# Mutating an antibody Fv against a response regulatory domain-containing protein

The target is a response regulatory domain-containing protein from Bacteria candidate phyla.

Target sequence: MRATPLAGVRILLVDDDELVRDSLQEFFVECGAVVVAAASARAGLKAFTQAPPDVLVSDLRMPPGEDGFWLIAAVRALRPEQGGEVPAVAVTGDVIAASQAMAAGFHAVHGKPPRLPDLAALVARLAGVA

Starting Fv, numbered sequentially along each chain: VH: EVQLLESGGRLVQPGGSLTLSCAASGFTFSSYYMSWLRQAPGKGLEWVSGIDGGIGTTYYAASVKGRFTISRDNSKNTLYLQMNSLTADDTAVYYCAKALEGYPGVLGFDYWGQGTLVTVSS VL: DIQMTQSPSTLSASVGDRVNITCRASQSVYEFLAWYQQKPGKAPKFLMYKADILGTGVPSRFSGSGSGTEFTLTISSLQPDDFATYYCQHGLYNPSTFGQGTKVEIK

Co-folded model of the target and the binder:
């Protein structure tokens, strides 16, 4: 990793799968990002309101409890100054859920397993650093 | 005080075109999701189209997609609806509405204009 | 699309009555449900959001409950000003859709 394409980009990463969450966090940190990770949609919203990120990266399916659709709706209910307009990427293996994610307020959808260089490029573009 | 004022509604023949305008004041127009909604005579409310404040992502009901175009001019605090290929089913009072908070209107619409009547009749 | 169904379509009531209006969604909208009041010849008036939070200036006799797919608007003691048509609306995602309305009429 000779370049830091996400240098200083603050990412909130929400995924209930510990292995996926840890792998993505490590990858984003290697790209220069500042990452806050959450294991559930409710924990994600709490972290969001405490420190709004530059980009939200969230899984769609996070049983048990609220899912990524609830999370994006709750974020979009926030005022712009509270981060309600935040660029958001859904990460999902569910093709049917992908079309619903855009309607729900995500700006982009990325498949699982993620292609890490493509995901970093997408996040950089949404954060306005590429 | 938030105010929304629609204009441009009139009688149009089937297949015709019409542009509606909504002049907005009393809030930071560019910060809010804005929508057009309509109500046919004696019928309920129908969401028609919406547009984000930021990048200006547009959304359409299936019944109007491809025929209607929503747009906004943030420098003039004005919302627009270009309506093409009108049919009798498009006859309604058209309302301009401001989302309460957030995008794309998740909490509903806290301010509405008085409406402008569009009649499509031969 | 999420379909919103209200019941009853028409309700006859007297001043002082407790009134309940039900809204059912075809799939979960979580708490993201708004209510509106509309009088003849007037634009809709915003009543409440997130199922139970009153809009500014809305009298405390109005209350809401529910989540997921079933929601209720309650008027605890109907006043003359409350004879109107009431609409529910989900805000979960586009397209946002409205219930068909419930008309509250004087008995």
């Amino acid at each position: 990793m000779r370049a830091t394409p996400l240098a200083g980009v603050r990412i909130l990463l929400v995924d209930d799968d510990e292995l996926v969450r840890d792998s993505l966090q490590e990858f984003f940190v290697e790209c220069g990002a500042v990452v806050v990770a959450a294991a559930s949609a409710r924990a994600g919203l709490k972290a969001f309101t405490q420190a709004p990120p530059d980009v939200l990266v969230s899984d769609l399916r996070m049983p048990p409890g609220e899912d990524g659709f609830w999370l994006i709706a709750a974020v979009r209910a926030l005022r712009p100054e509270q981060g309600g307009e935040v660029p958001a990427v859904a990460v999902t293996g569910d093709v049917i859920a992908a079309s619903q994610a855009m309607a729900a307020g995500f700006h982009a959808v990325h498949g699982k397993p993620p292609r890490l260089p493509d995901l970093a490029a997408l996040v950089a573009r949404l954060a306005g650093v590429a | 005080e938030v105010q929304l004022l629609e204009s441009g509604g009139r009688l149009v023949q089937p297949g015709g075109s019409l542009t509606l305008s909504c002049a907005a004041s009393g809030f930071t127009f560019s910060s809010y999701y804005m929508s057009w909604l309509r109500q046919a005579p004696g019928k309920g409310l129908e969401w028609v189209s919406g547009i984000d404040g930021g990048i200006g992502t547009t959304y359409y009901a299936a019944s109007v997609k491809g025929r209607f175009t929503i747009s906004r001019d943030n420098s003039k605090n004005t919302l627009y609806l270009q309506m093409n290929s009108l049919t009798a089913d498009d006859t309604a009072v058209y309302y301009c509405a401001k989302a309460l908070e957030g995008y794309p209107g998740v909490l509903g619409f806290d301010y509405w204009g008085q409406g402008t009547l569009v009649t499509v009749s031969s | 699309d999420i379909q919103m169904t209200q019941s009853p379509s028409t309700l006859s009531a007297s001043v002082g009555d407790r009134v309940n209006i039900t809204c059912r969604a075809s799939q979960s909208v979580y708490e993201f449900l708004a209510w509106y009041q509309q009088k003849p010849g007037k634009a809709p008036k915003f009543l409440m959001y997130k199922a139970d939070i009153l809009g500014t200036g809305v009298p405390s006799r109005f209350s809401g409950s529910g989540s997921g797919t079933e929601f209720t608007l309650t008027i605890s003691s109907l006043q003359p000003d409350d004879f109107a048509t009431y609409y529910c609306q989900h805000g979960l995602y586009n397209p946002s859709t409205f219930g068909q309305g419930t008309k509250v009429e004087i008995k």

Every structure and binding outcome here is computed rather than measured.

## 1. VH G102A

VH Gly102 grazes target Arg76, Ala77 and Leu78. Is G102A likely to gain or lose affinity?

It is predicted to lose affinity, so the parent sequence stays. No reliable binding pose emerges, leaving no contacts to explain the loss. Glycine may allow a CDR-H3 bend that alanine resists.

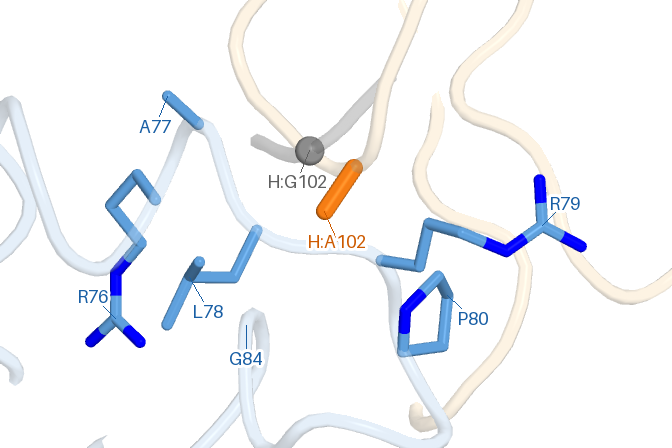
VH G102A, with the old residue gray, the new one orange and target residues, including Arg76, Ala77 and Leu78, blue. Throughout, dashed lines are the polar contacts of just the one model drawn; the description keeps to bonds found in a majority of the models.

## 2. VL Y93R

VL Tyr93, in CDR-L3, rests against target Ala103 and Ala104. What happens to binding with Y93R?

Predicted binding increases, and this candidate becomes the parent sequence. Arginine keeps both contacts and reaches target Gln100. Elsewhere, VH Ile55 meets target His107 and VL Tyr30 meets target Glu66. Arginine's long stem plausibly covers the alanines while extending farther along their helix.

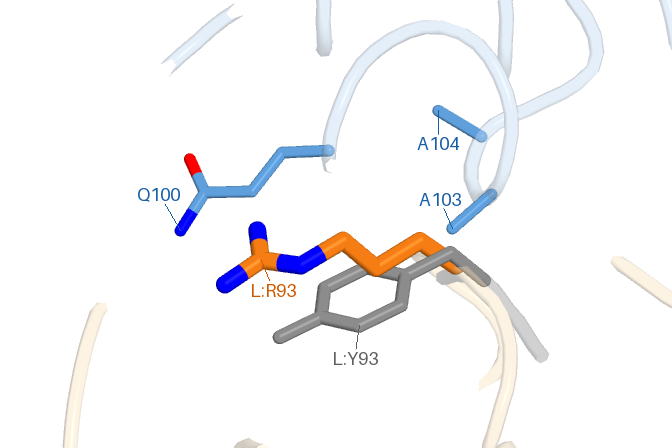
VL Y93R beside target Gln100, Ala103 and Ala104.

## 3. VH Y103E and P104I

In CDR-H3, VH Tyr103 lies against target Arg76 and Glu85, and VH Pro104 against the same arginine. Is Y103E with P104I an upgrade?

No, it is a large predicted downgrade and is dropped. The Fv cannot be placed with confidence. Removing an aromatic ring and a rigid proline together may unsettle the loop in this parent sequence.

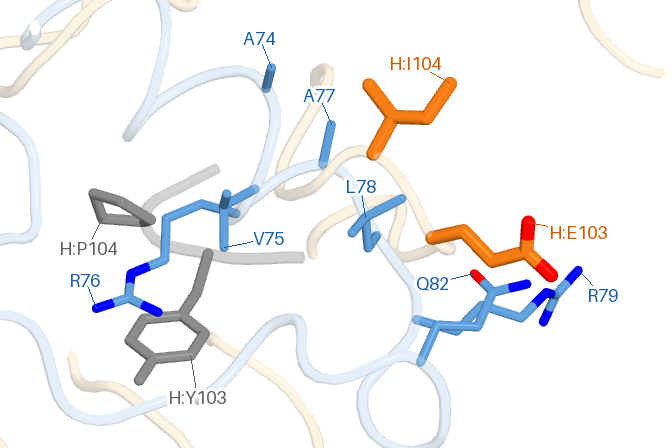
VH Y103E and P104I overlaid on the parent pose, near target Arg76, Ala77 and Arg79.

## 4. VH S31D

VH Ser31, in CDR-H1, brushes target Pro80 and Glu85. What verdict would you give S31D?

Neutral: predicted binding is about flat, and the parent sequence stands. Aspartate still brushes target Pro80, and VH Tyr32 gains a hydrogen bond to target Arg79. The position seems too peripheral for the added charge to matter much.

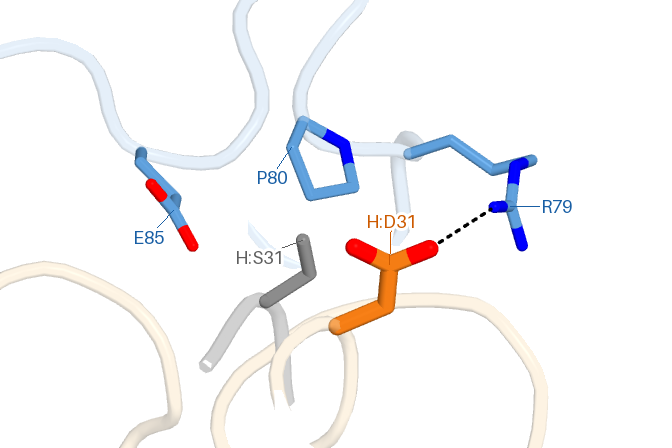
VH S31D beside target Arg79, Pro80 and Glu85.

## 5. VH E101S, Y103E and P104I with VL L92V

VH Glu101 skims target residues 76–79, VH Tyr103 contacts target Arg76 and Glu85, and VH Pro104 contacts that arginine too. VL Leu92 leans on target Phe69. True or false: combining E101S, Y103E, P104I and L92V weakens binding.

False: predicted binding is far stronger, making this the parent sequence. VH Glu103 keeps the tyrosine's partners, forms a salt bridge with target Arg76 and hydrogen-bonds to target His107. VH Ile104 spreads across target Arg76, Ala104 and Gly105, while VH Ser101 and VL Val92 make only glancing contact. VL Tyr30 trades target Glu66 for Phe69, VH Ile55 leaves target His107, and VL Phe32 leaves target Trp70.

Candidate 3 carries two of these mutations on the same parent, so VH E101S, VL L92V or both change how that pair fares. Smaller side chains may let the loops settle, and removing VH Glu101 avoids two nearby negative charges.

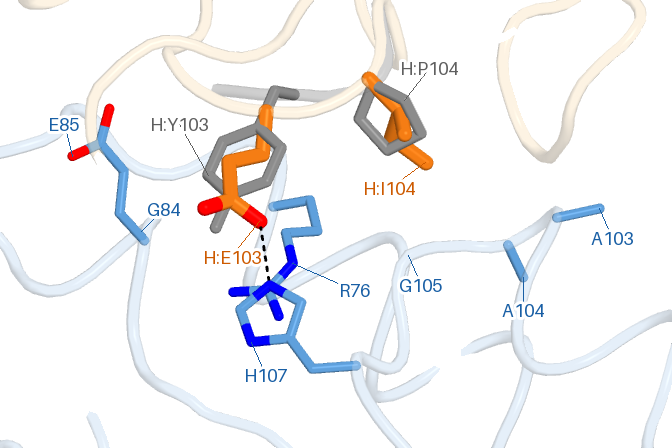
VH Y103E and P104I beside target Arg76, Glu85, Ala104, Gly105 and His107.

## 6. VL N94D

VL Asn94, in CDR-L3, shares a backbone-to-backbone hydrogen bond with target Ala103. Is N94D likely to gain or lose affinity?

It is predicted to lose a great deal and is discarded. Aspartate keeps the bond and presses on target Ala103, and VH Val106 gains target Ala77. However, VH Glu103 loses its salt bridge to target Arg76 and its hydrogen bond to target His107. Placing a charge against a nonpolar patch may be costly and shift the wider interface.

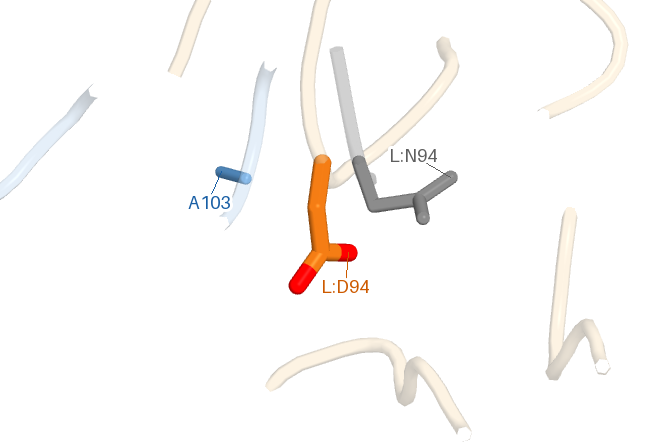
VL N94D beside target Ala103.

## 7. VH L107E with VL R93A

VH Leu107, in CDR-H3, covers target Ala77, while VL Arg93 covers target Ala103 and Ala104. What happens if L107E and R93A are introduced together?

Predicted binding decreases sharply, and neither is kept. Glutamate still meets target Ala77, but alanine reaches only target Ala103. New contacts from VH Ser31 to target Pro80 and VH Val106 to target Ala77 do not compensate. A partly buried charge, reduced helix coverage or both could be responsible.

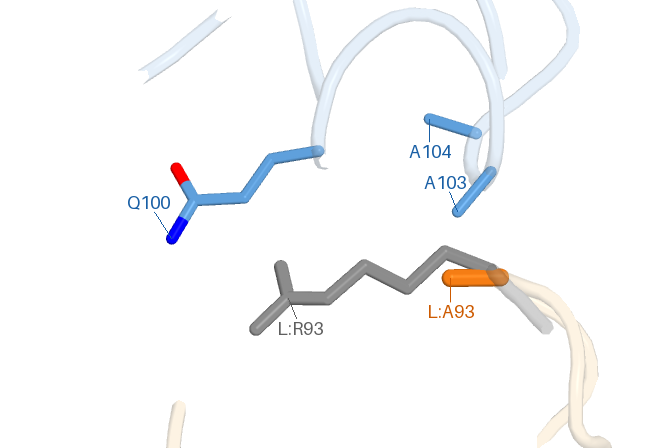
VL R93A beside target Gln100, Ala103 and Ala104.

## 8. VH G102S and V106A

VH Gly102 now grazes target Pro80 and Glu85, and VH Val106 sits against target Ala73 and Arg76. Is G102S with V106A an upgrade for CDR-H3?

No, it is a steep predicted downgrade, so the parent sequence stays. Serine contacts target Pro80 and Glu85 more fully, alanine meets target Ala77 instead of valine's partners, and VH Glu103 loses its packing against target Glu85. Lost loop flexibility or lost hydrophobic bulk may explain the result.

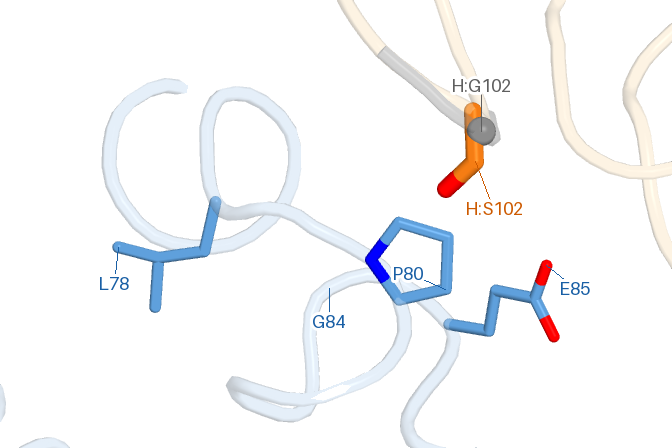
VH G102S beside target Leu78, Pro80, Gly84 and Glu85.

## 9. VL Y30T

VL Tyr30, in CDR-L1, hydrogen-bonds to target Asp67 and nestles against target Phe69 and Trp70. What verdict would you give Y30T?

Strongly unfavourable: predicted binding falls, and tyrosine stays. No dependable pose is found. Threonine retains a hydroxyl but probably lacks both the reach for that hydrogen bond and the surface to cover two aromatic rings.

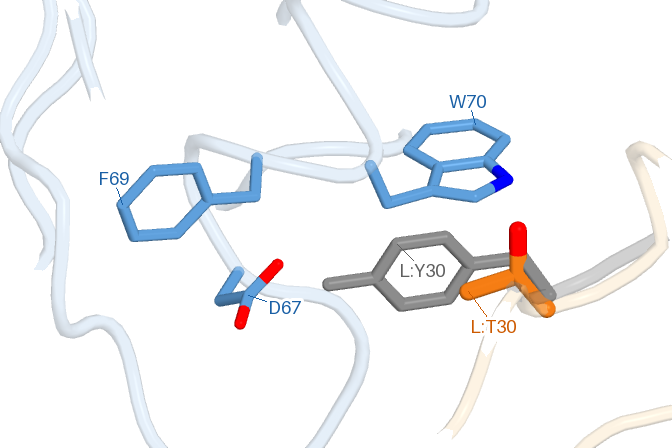
VL Y30T overlaid on the parent pose, beside target Asp67, Phe69 and Trp70.

## 10. VH S101I and L107S

VH Ser101 lightly touches target Arg76 and Ala77, and VH Leu107 rests on that alanine. True or false: S101I with L107S makes a weaker binder.

True: it is predicted to be much weaker and is set aside. Its placement is uncertain, so contacts offer no explanation. Isoleucine might crowd the loop, or serine might leave target Ala77 without a hydrophobic partner.

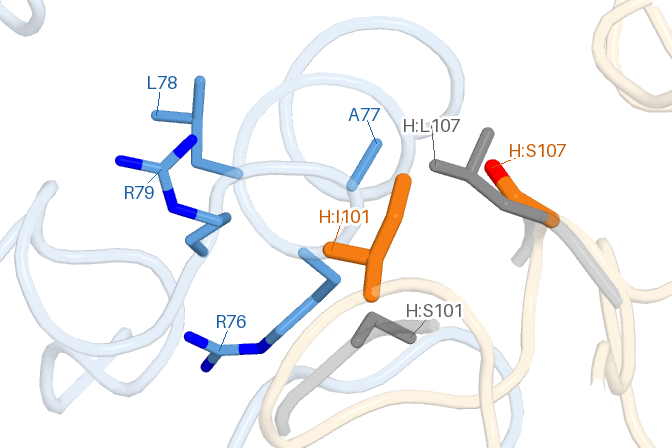
VH S101I and L107S overlaid on the parent pose, near target Arg76, Ala77, Leu78 and Arg79.

## 11. VH V106T with VL F32L

VH Val106 contacts target Ala73 and Arg76, while VL Phe32, in CDR-L1, covers target Ala73 and Ala74. Is V106T with F32L likely to gain or lose affinity?

A large loss is predicted, and the pair is dropped. No trustworthy pose emerges. Threonine adds polarity and leucine removes a flat ring, either of which could suit this alanine-rich helix face poorly.

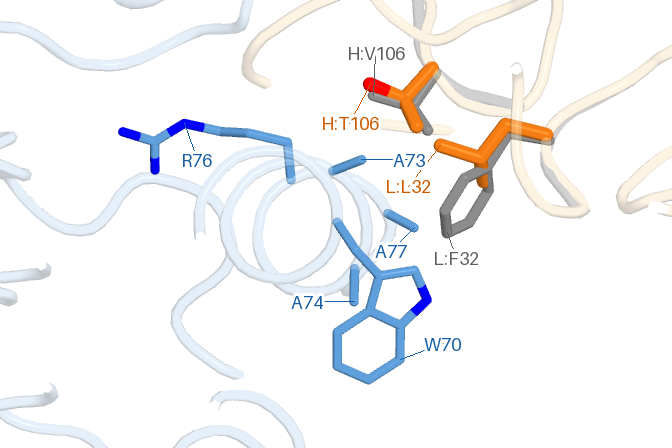
VH V106T and VL F32L overlaid on the parent pose, near target Trp70, Ala73, Ala74 and Arg76.

## 12. VH G53L, G54K and L107W with VL N94F

VH Gly53 and Gly54, in CDR-H2, skim target Glu85. VH Leu107 contacts target Ala77, and VL Asn94 makes its backbone hydrogen bond to target Ala103. What happens with G53L, G54K, L107W and N94F together?

Predicted binding decreases greatly, leaving the parent sequence unchanged. The complex cannot be modelled confidently. All four mutations add bulk, so crowding is plausible, but none can be singled out.

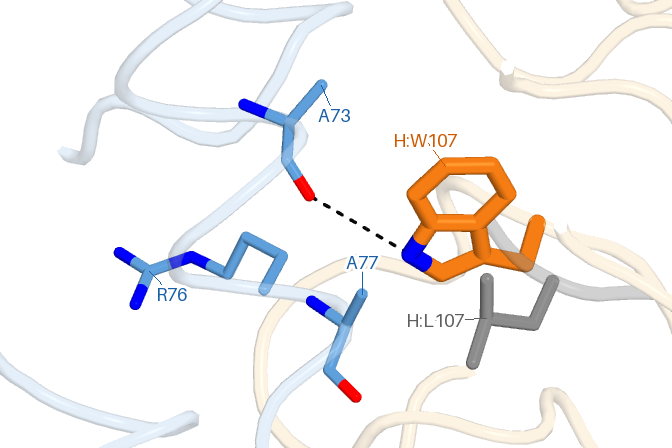
VH L107W beside target Ala73, Arg76 and Ala77.

## 13. VH F29V and D52S

Neither VH Phe29, in CDR-H1, nor VH Asp52, in CDR-H2, touches the target consistently. Is F29V with D52S an upgrade?

Yes, it is a predicted upgrade and becomes the parent sequence. Neither new residue makes lasting target contact. VH Val106 gains target Ala77, and VH Glu103 settles against target His107 while losing its salt bridge to target Arg76 and its packing on target Glu85. These exchanges do not clearly explain the gain, which may come indirectly from loop shape or charge.

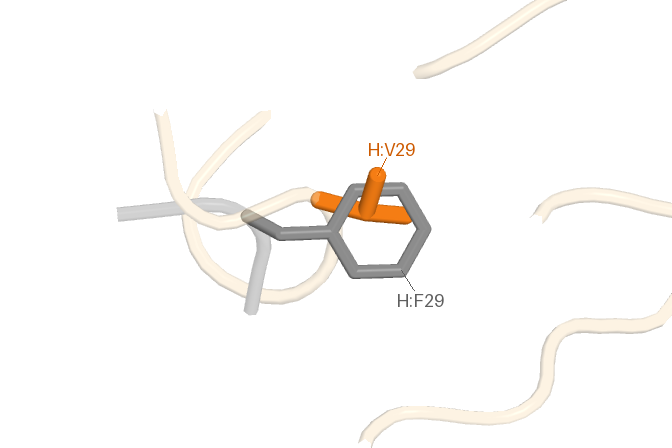
VH F29V, with no target residue near enough to be drawn.

## 14. VH S31D and G54Y with VL Y30R and N94I

VH Ser31 brushes target Pro80 and Glu85, and VH Gly54 brushes that glutamate. VL Tyr30 engages target Asp67, Phe69 and Trp70, and VL Asn94 bonds to the backbone of target Ala103. What verdict would you give S31D, G54Y, Y30R and N94I combined?

Very unfavourable: expected binding drops steeply, and none is retained. There is no convincing pose. Candidate 9 makes losing VL Tyr30 a reasonable suspect, though the other mutations may contribute.

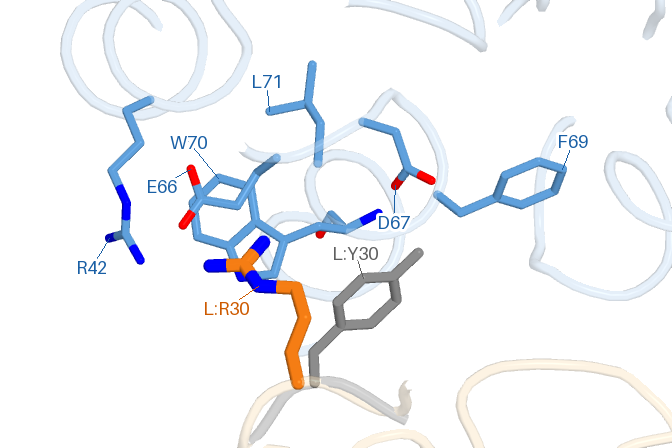
VL Y30R overlaid on the parent pose, near target Glu66, Asp67, Phe69 and Trp70.

## 15. VH E103Y

VH Glu103 lies against target Arg76 and His107, hydrogen-bonds to that histidine and sits near the like charge of target Glu85. True or false: E103Y weakens binding.

False: predicted binding barely shifts, and the parent sequence stays. Tyrosine contacts target Arg76, Gly105 and His107. Broader packing and relief of charge repulsion may offset the lost hydrogen bond.

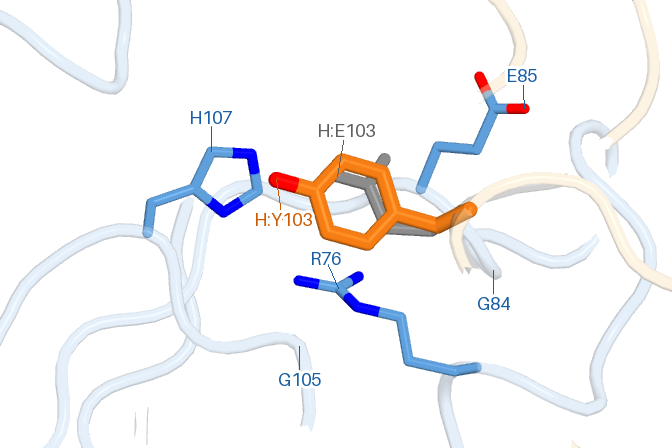
VH E103Y beside target Arg76, Glu85, Gly105 and His107.

## What this target wants from a binder

Candidate 13 is the best overall, with a confidently modelled interface and far better predicted binding than the start. It carries VH F29V, D52S, E101S, Y103E and P104I, plus VL L92V and Y93R.

Final sequence: VH: EVQLLESGGRLVQPGGSLTLSCAASGFTVSSYYMSWLRQAPGKGLEWVSGISGGIGTTYYAASVKGRFTISRDNSKNTLYLQMNSLTADDTAVYYCAKALSGEIGVLGFDYWGQGTLVTVSS VL: DIQMTQSPSTLSASVGDRVNITCRASQSVYEFLAWYQQKPGKAPKFLMYKADILGTGVPSRFSGSGSGTEFTLTISSLQPDDFATYYCQHGVRNPSTFGQGTKVEIK

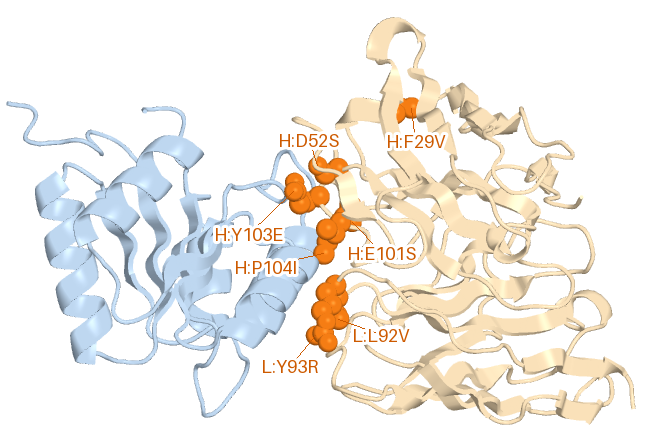
The final complex, with the target pale blue, the binder pale orange and side chains that differ from the start as orange spheres.

The predictions favour nonpolar cover for target Ala73, Ala74 and Ala77, supplied by VH Val106, VH Leu107 and VL Phe32, although the evidence comes from combined mutations. VH Ile104 extends that cover over target Arg76, Ala104 and Gly105. In the final setting, VH position 103 accepts glutamate or tyrosine, so a salt bridge there appears dispensable.

On VL, they favour tyrosine at position 30, offering a hydrogen bond to target Asp67 and a ring to target Phe69 and Trp70, while VL Glu31 hydrogen-bonds to that tryptophan. They also favour a long arginine at VL 93 along the helix bearing target Gln100, and neutral asparagine over aspartate at VL 94.

They argue against enlarging VH Gly102, shortening VL Tyr30, putting polar side chains against the target's alanines or adding bulk at several sites at once. Combinations are best judged whole, since the same CDR-H3 pair can accompany a large predicted loss or gain depending on its neighbours.